Client: One isoleucine on the target is touched from two different strands of my binder. What surrounds it?

Consultant: It sits on a helix beside a sheet, in the ATP-binding domain of a Streptococcus ictaluri ABC transporter. All structures and effects here are computed from a model of the interface, and none is measured.

Client: The target sequence is: MFNTSILENIRMGRQTATDEEVLRAARLANVDAIVAKLPQGYQTIIGENGSKLSGGERQRISIARAFLKDAPIILLDEMSASLDVENEMAIQNSIRQLIKNKTVITVSHRMKSIEKADHIVVIDKGKVQAKGNHESLLVQSELYRNMVIKSRLSDDFSY

My starting minibinder is: DEEEEEERESIFIADKREGNNRYITLYYWGPLPEEPDEEKIEKYIKKAFKELGFEVTNFKMKKVKDDDDGKIKIVINFKVDGKDITIIV

Consultant: That isoleucine is the target's Ile114. The binder's first strand pairs with the target backbone from Asp118 to Ile123, and its second from Lys102 to Ser108. Every swap is in the binder and is judged against the reference, the best design so far.

Client: What about N20Y/Y23V/Y27S? Asn20 hydrogen-bonds to target Asn101, Tyr23 rests on target Ile99 and Val104, and Tyr27 covers target His109 to Met111, plus Ile114.

Consultant: This mutant is a poorer predicted binder. Tyr20 loses the hydrogen bond and Val23 only grazes the target. Ser27 bonds to the backbone of target Ser108 but covers just Ile114. Removing two broad rings probably leaves too much surface bare.

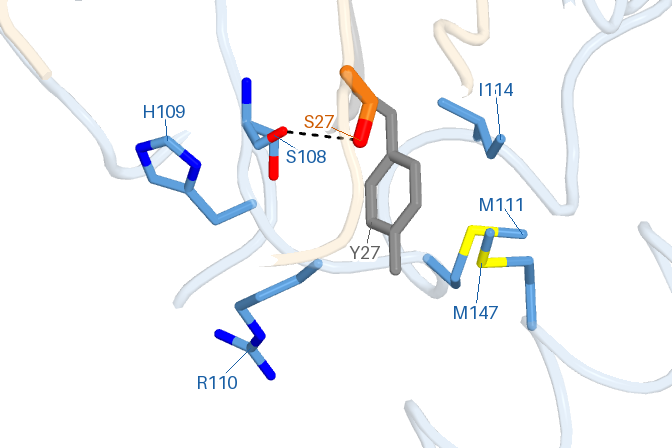
Y27S near target His109, Met111 and Ile114, with the old side chain gray, the new one orange and target residues blue. Throughout, dashed lines are the polar contacts of just the one model drawn; a bond that most other predictions lack is treated as absent in the text.

Client: And D15E/N20K/Y28F? Asp15 pairs with the backbone of target Asp118 and His119, Asn20 bonds to target Asn101, and Tyr28 touches target Val107 and His109.

Consultant: Predicted binding is about unchanged, so the reference stays. Glu15 keeps the pairing, Lys20 touches Asn101 without bonding, and Phe28 keeps only Val107. The lost contacts seem dispensable, or are offset by a new salt bridge from binder Lys16 to target Asp118.

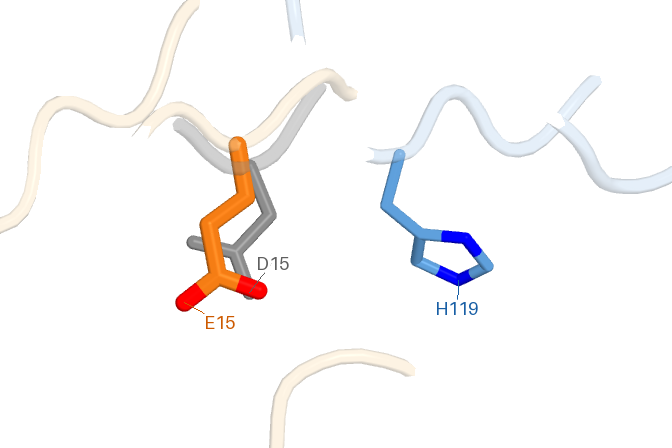
D15E beside target His119.

Client: In K16R/R22Y/E51L, Lys16 starts against target Ala117, and Arg22 pairs with target Lys102 and Val104. Glu51, on the binder's second helix, touches target Val121 and Val128 and forms a salt bridge with Lys131.

Consultant: The mutant is expected to reduce affinity sharply. The model finds no reliable placement, so contacts cannot explain it. Leucine cannot form that salt bridge, but any of the swaps could be responsible.

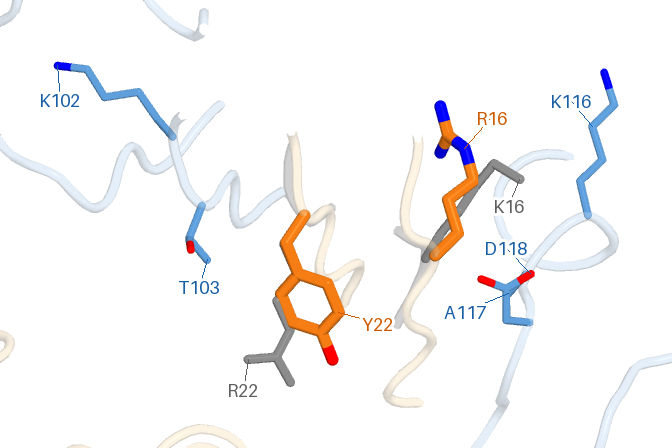
R22Y and K16R with target Lys102, Thr103, Ala117 and Asp118.

Client: How does E9R/F12V/K83Q fare? Glu9 brushes target Ile123 and Asp124, and Lys83 brushes target Ile73 and Leu75. Phe12 lies among target Met111, Ile114, Val122, Tyr144 and Met147.

Consultant: It is predicted to boost binding and becomes the reference. Val12 keeps Ile114 and Met147, Gln83 settles on Ile73, and Arg9 skims Asp124. Valine suits strands and may fit more comfortably, while arginine removes a negative charge near an aspartate. Neither effect is isolated.

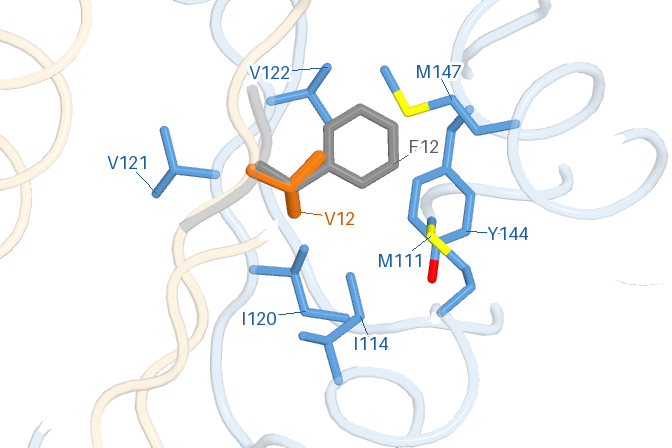
F12V among target Met111, Ile114, Val122, Tyr144 and Met147.

Client: Take K43H/A48V/F49W, all in the second helix. Lys43 touches target Gly126, Ala48 grazes target Ile123, and Phe49 rests on target Ile105.

Consultant: This is a much poorer predicted binder. Trp49 still reaches Ile105, but His43 and Val48 make no lasting contact, and binder Tyr44 leaves target Ile123 and Asp124. Extra bulk may push the helix out of place.

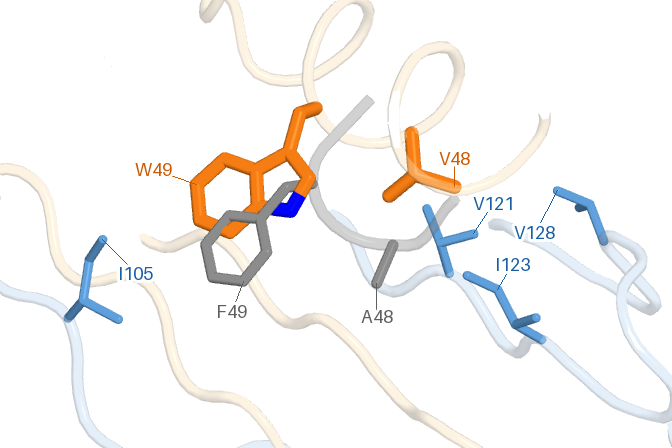
F49W and A48V near target Ile105, Val121 and Ile123.

Client: What of A14G/D15T/K47Y? Ala14 sits on target Ile114, Asp15 pairs with target Asp118 and His119, and Lys47 leans on target Ile123.

Consultant: The swaps are predicted to diminish binding greatly. Gly14 barely reaches the target, Thr15 keeps the pairing, and Tyr47 lies on target Val128 instead. Binder Ile13 also loses its packing on target Val121. Glycine may loosen the strand as well as removing a methyl group.

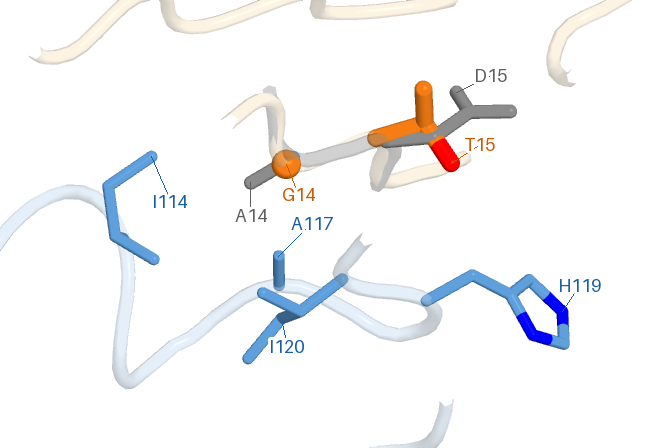
D15T and A14G beside target Ile114, Ala117 and His119.

Client: I24V/L26N changes the second strand. Both residues pair with the target backbone, with Ile24 touching target Thr103 and Ile105, and Leu26 touching Val107.

Consultant: Affinity is expected to fall steeply, and no dependable pose emerges. With no contacts to read, I can only infer that a shorter side chain and a polar one suit this largely hydrophobic surface poorly.

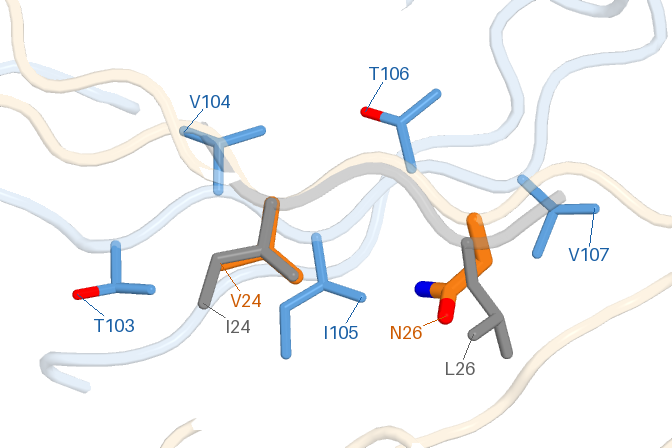
I24V and L26N along target Thr103 to Val107.

Client: And L26A/E51Y/T86S? Leu26 covers target Val107, Glu51 bridges to target Lys131, and Thr86 just reaches target Leu75.

Consultant: The result is a far poorer predicted binder. Ala26 keeps its backbone bonds but loses Val107, Tyr51 touches target Val121 with no salt bridge, and Ser86 changes little. Strand pairing alone apparently cannot make up for those side chains.

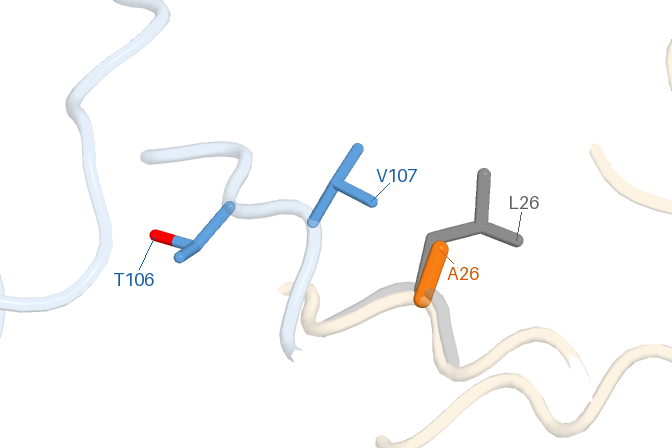
L26A opposite target Thr106 and Val107.

Client: Then N20S/L26W, replacing the asparagine bonded to target Asn101 and the leucine on target Val107?

Consultant: It is expected to reduce affinity substantially. Both new residues keep those contacts, but binder Tyr44 loses target Ile123 and Asp124, and binder Ile85 loses target Leu75. Tryptophan may be too large and disturb the surrounding packing. Position 26 seems to need leucine's size as well as its hydrophobicity.

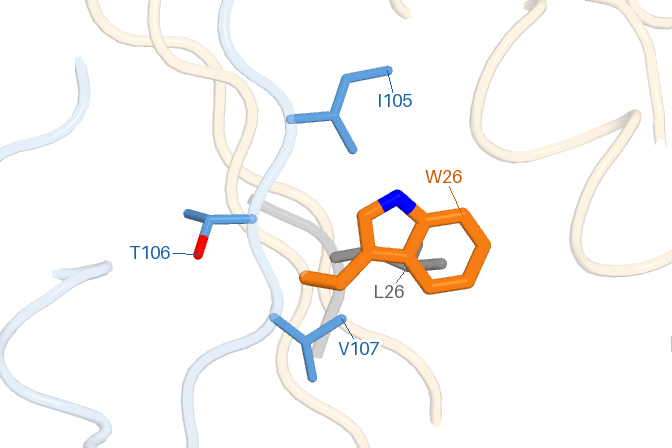
L26W against target Ile105, Thr106 and Val107.

Client: What does I13L/K16L/T86V do? Ile13 both pairs with and packs against target Val121, Lys16 touches target Ala117, and Thr86 skims target Leu75.

Consultant: It is predicted to diminish binding. Leu16 and Val86 keep similar contacts, while Leu13 retains the backbone bonding but loses the packing. Isoleucine branches closer to the backbone, which may help it meet Val121.

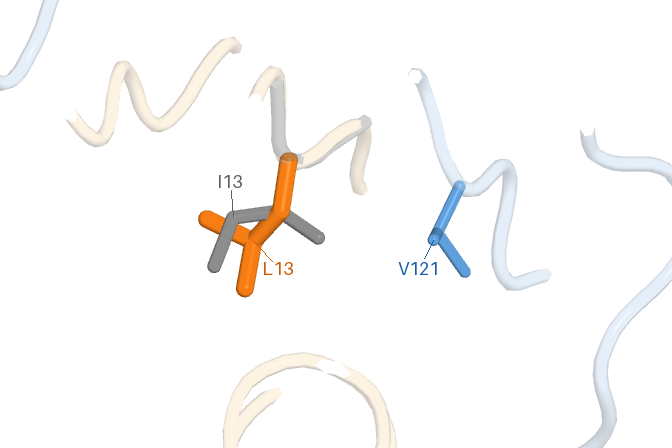
I13L beside target Val121.

Client: In D15N/K43Y/D81N, Asp15 pairs with target Asp118 and His119, Lys43 meets target Gly126, and Asp81 brushes target Ile73.

Consultant: That makes a much poorer predicted binder. Asn15 keeps the pairing and Asn81 stays peripheral, but Tyr43 has no stable contact, and binder Tyr44 trades target Ile123 for Val121 and Val128. A ring at 43 may unsettle the helix. The charge at 15 could matter too, since glutamate was tolerated.

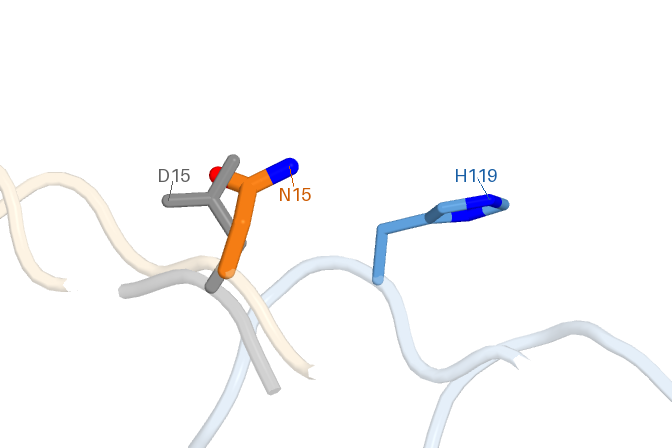
D15N next to target His119.

Client: How about A14G/Y23W? Ala14 touches target Ile114, and Tyr23 lies on target Ile99 and Val104.

Consultant: The pair is expected to reduce affinity. Trp23 keeps both partners and adds target Ala81, while Gly14 hardly touches anything. Both mutants with this glycine fare worse, which points to it, though tryptophan may contribute.

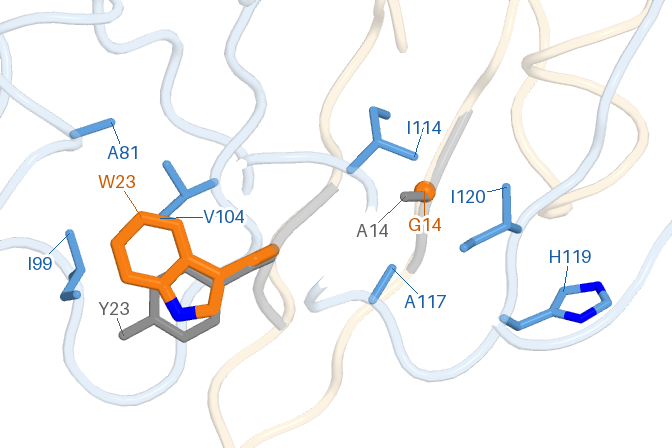
Y23W and A14G with target Ala81, Ile99, Val104 and Ile114.

Client: Consider E7L/I11L. Glu7, in the first helix, has no regular target contact, and Ile11 pairs with the backbone of target Ile123.

Consultant: This mutant is expected to enhance affinity and becomes the reference. Leu11 keeps the pairing, and Leu7 lies against target Asn146, Met147 and Lys150. Binder Asp1 and Glu3 gain salt bridges to Lys150, although binder Trp29 leaves Met147. Leucine probably seats the helix on the methionine and the lysine's hydrocarbon stem, but Leu11 may also help.

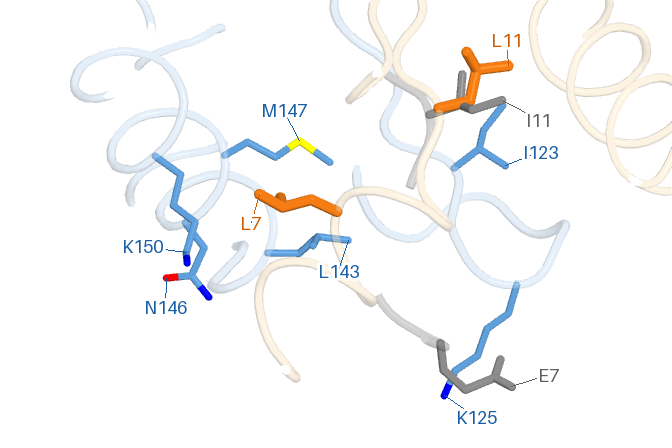
I11L and E7L near target Ile123, Asn146, Met147 and Lys150.

Client: And E3L/D15E? Glu3 has that salt bridge with target Lys150, and Asp15 pairs with target Asp118 and His119.

Consultant: Affinity is expected to stay about level, so the reference stands. Leu3 touches target Asn146 and Lys150, and Glu15 preserves the pairing. Packing may compensate for the lost salt bridge.

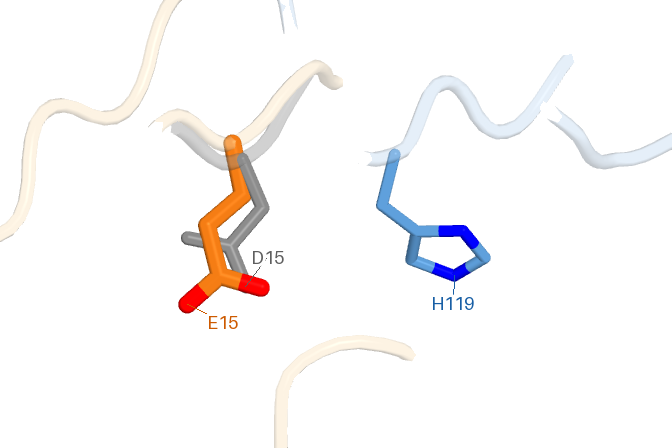
D15E alongside target His119.

Client: What happens with L7H/N20H? Leu7 sits on target Asn146, Met147 and Lys150, and Asn20 bonds to target Asn101.

Consultant: It is predicted to diminish binding severely. The pose shifts, His7 finds no consistent partner, and the salt bridges to Lys150 disappear. His20 touches Asn101 without bonding, as the tolerated lysine did, so losing Leu7 is the likelier cause.

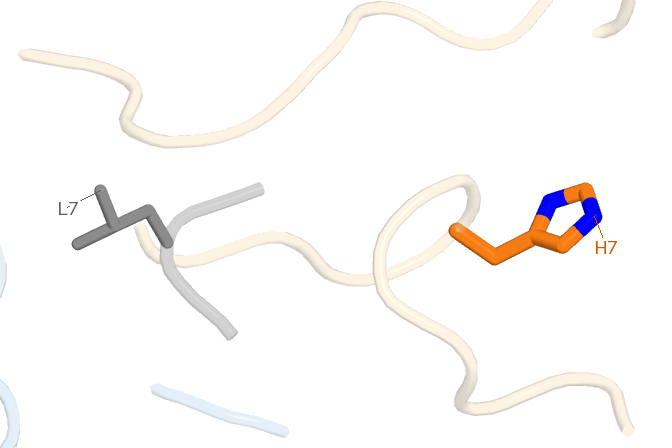
L7H, with the old binder laid onto the new pose and no target residue close enough to draw.

Client: In E4D/N20K/Y44L, Glu4 grazes target Lys150 and Asn20 bonds to target Asn101. Tyr44 spans target Ile123 to Gly126, bonding to the backbone of Lys125 and Gly126.

Consultant: It is neither a better nor a poorer predicted binder, and the reference is kept. Leu44 holds only Ile123, Lys20 still touches Asn101, and Asp4 gains a salt bridge to Lys150. Either the tyrosine's hydrogen bonds add little or the new bridge offsets them.

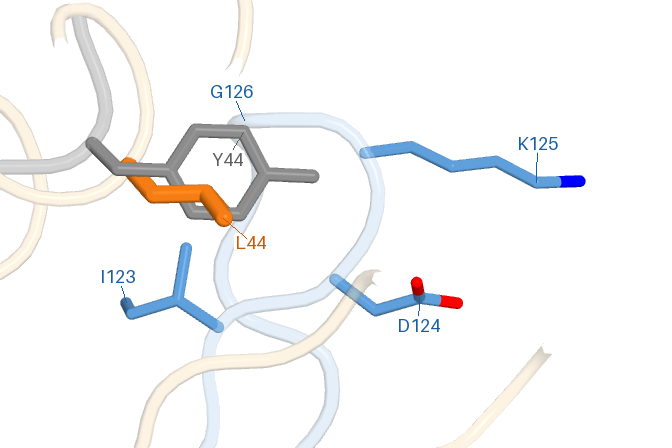
Y44L with target Ile123, Asp124, Lys125 and Gly126.

Client: What about K43H/E51F/D84Y? Lys43 touches target Gly126, Glu51 meets target Val121, Val128 and Lys131, and Asp84 brushes target Lys69.

Consultant: These swaps are expected to reduce affinity heavily. His43 and Tyr84 hold no contact, and Phe51 merely grazes Val128. Losing the salt bridge to Lys131 along with the contact at Gly126 probably loosens the second helix.

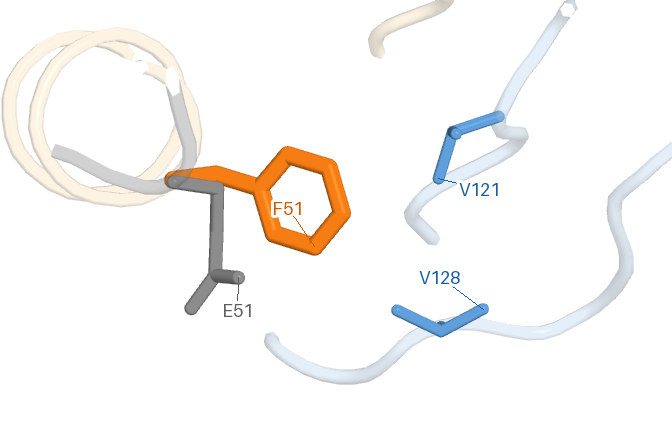
E51F near target Val121 and Val128, with the old binder laid onto the new pose.

Client: And D15T/E51Q/G70A? Asp15 pairs with target Asp118 and His119, Glu51 bridges to target Lys131, and Gly70 has no settled contact.

Consultant: This is a far poorer predicted binder. Thr15 keeps the pairing, neither Gln51 nor Ala70 engages the target, and the bridges to target Lys150 vanish. Glutamine has glutamate's shape without its charge, suggesting that charge matters at 51, though Thr15 also appeared in an earlier steep decline.

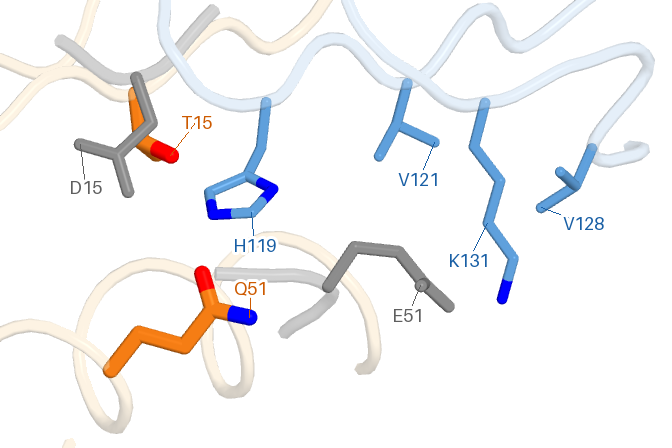
D15T and E51Q with target His119, Val121, Val128 and Lys131.

Client: Which design is best overall?

Consultant: The one carrying E7L/E9R/I11L/F12V/K83Q, a far better predicted binder than the start, with a confidently modelled interface. Its sequence is: DEEEEELRRSLVIADKREGNNRYITLYYWGPLPEEPDEEKIEKYIKKAFKELGFEVTNFKMKKVKDDDDGKIKIVINFKVDGQDITIIV

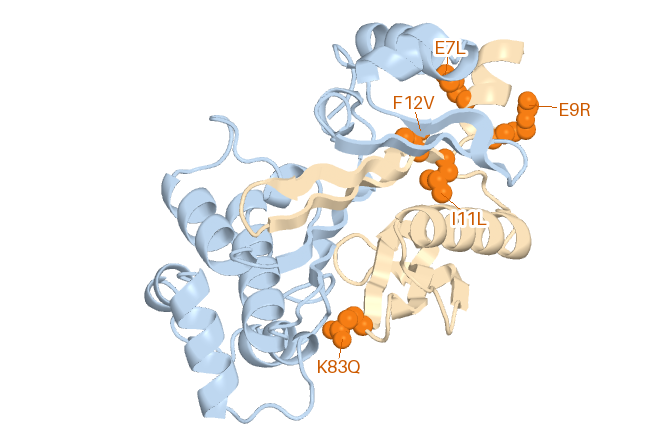
The final complex, with the target pale blue, the binder pale orange and side chains that differ from the start as orange spheres.

Client: So what does this target want from a binder?

Consultant: The predictions favor two paired strands backed by closely fitting hydrophobic side chains: binder Val12 and Ala14 on target Ile114, Ile13 on target Val121, and Ile24 and Leu26 on target Ile105 and Val107. They favor tyrosines at binder positions 23 and 27, Leu7 on target Met147 with acidic neighbors near Lys150, and Glu51 facing target Lys131. Binder position 15 does best with an acidic residue, while 3, 20, 28 and 44 allow some variation.

They disfavor glycine at binder position 14, histidine at 7, rings at 43, a small, polar or oversized residue at 26, and uncharged replacements at 15 or 51. Since the swaps come in groups, each of these preferences remains an inference.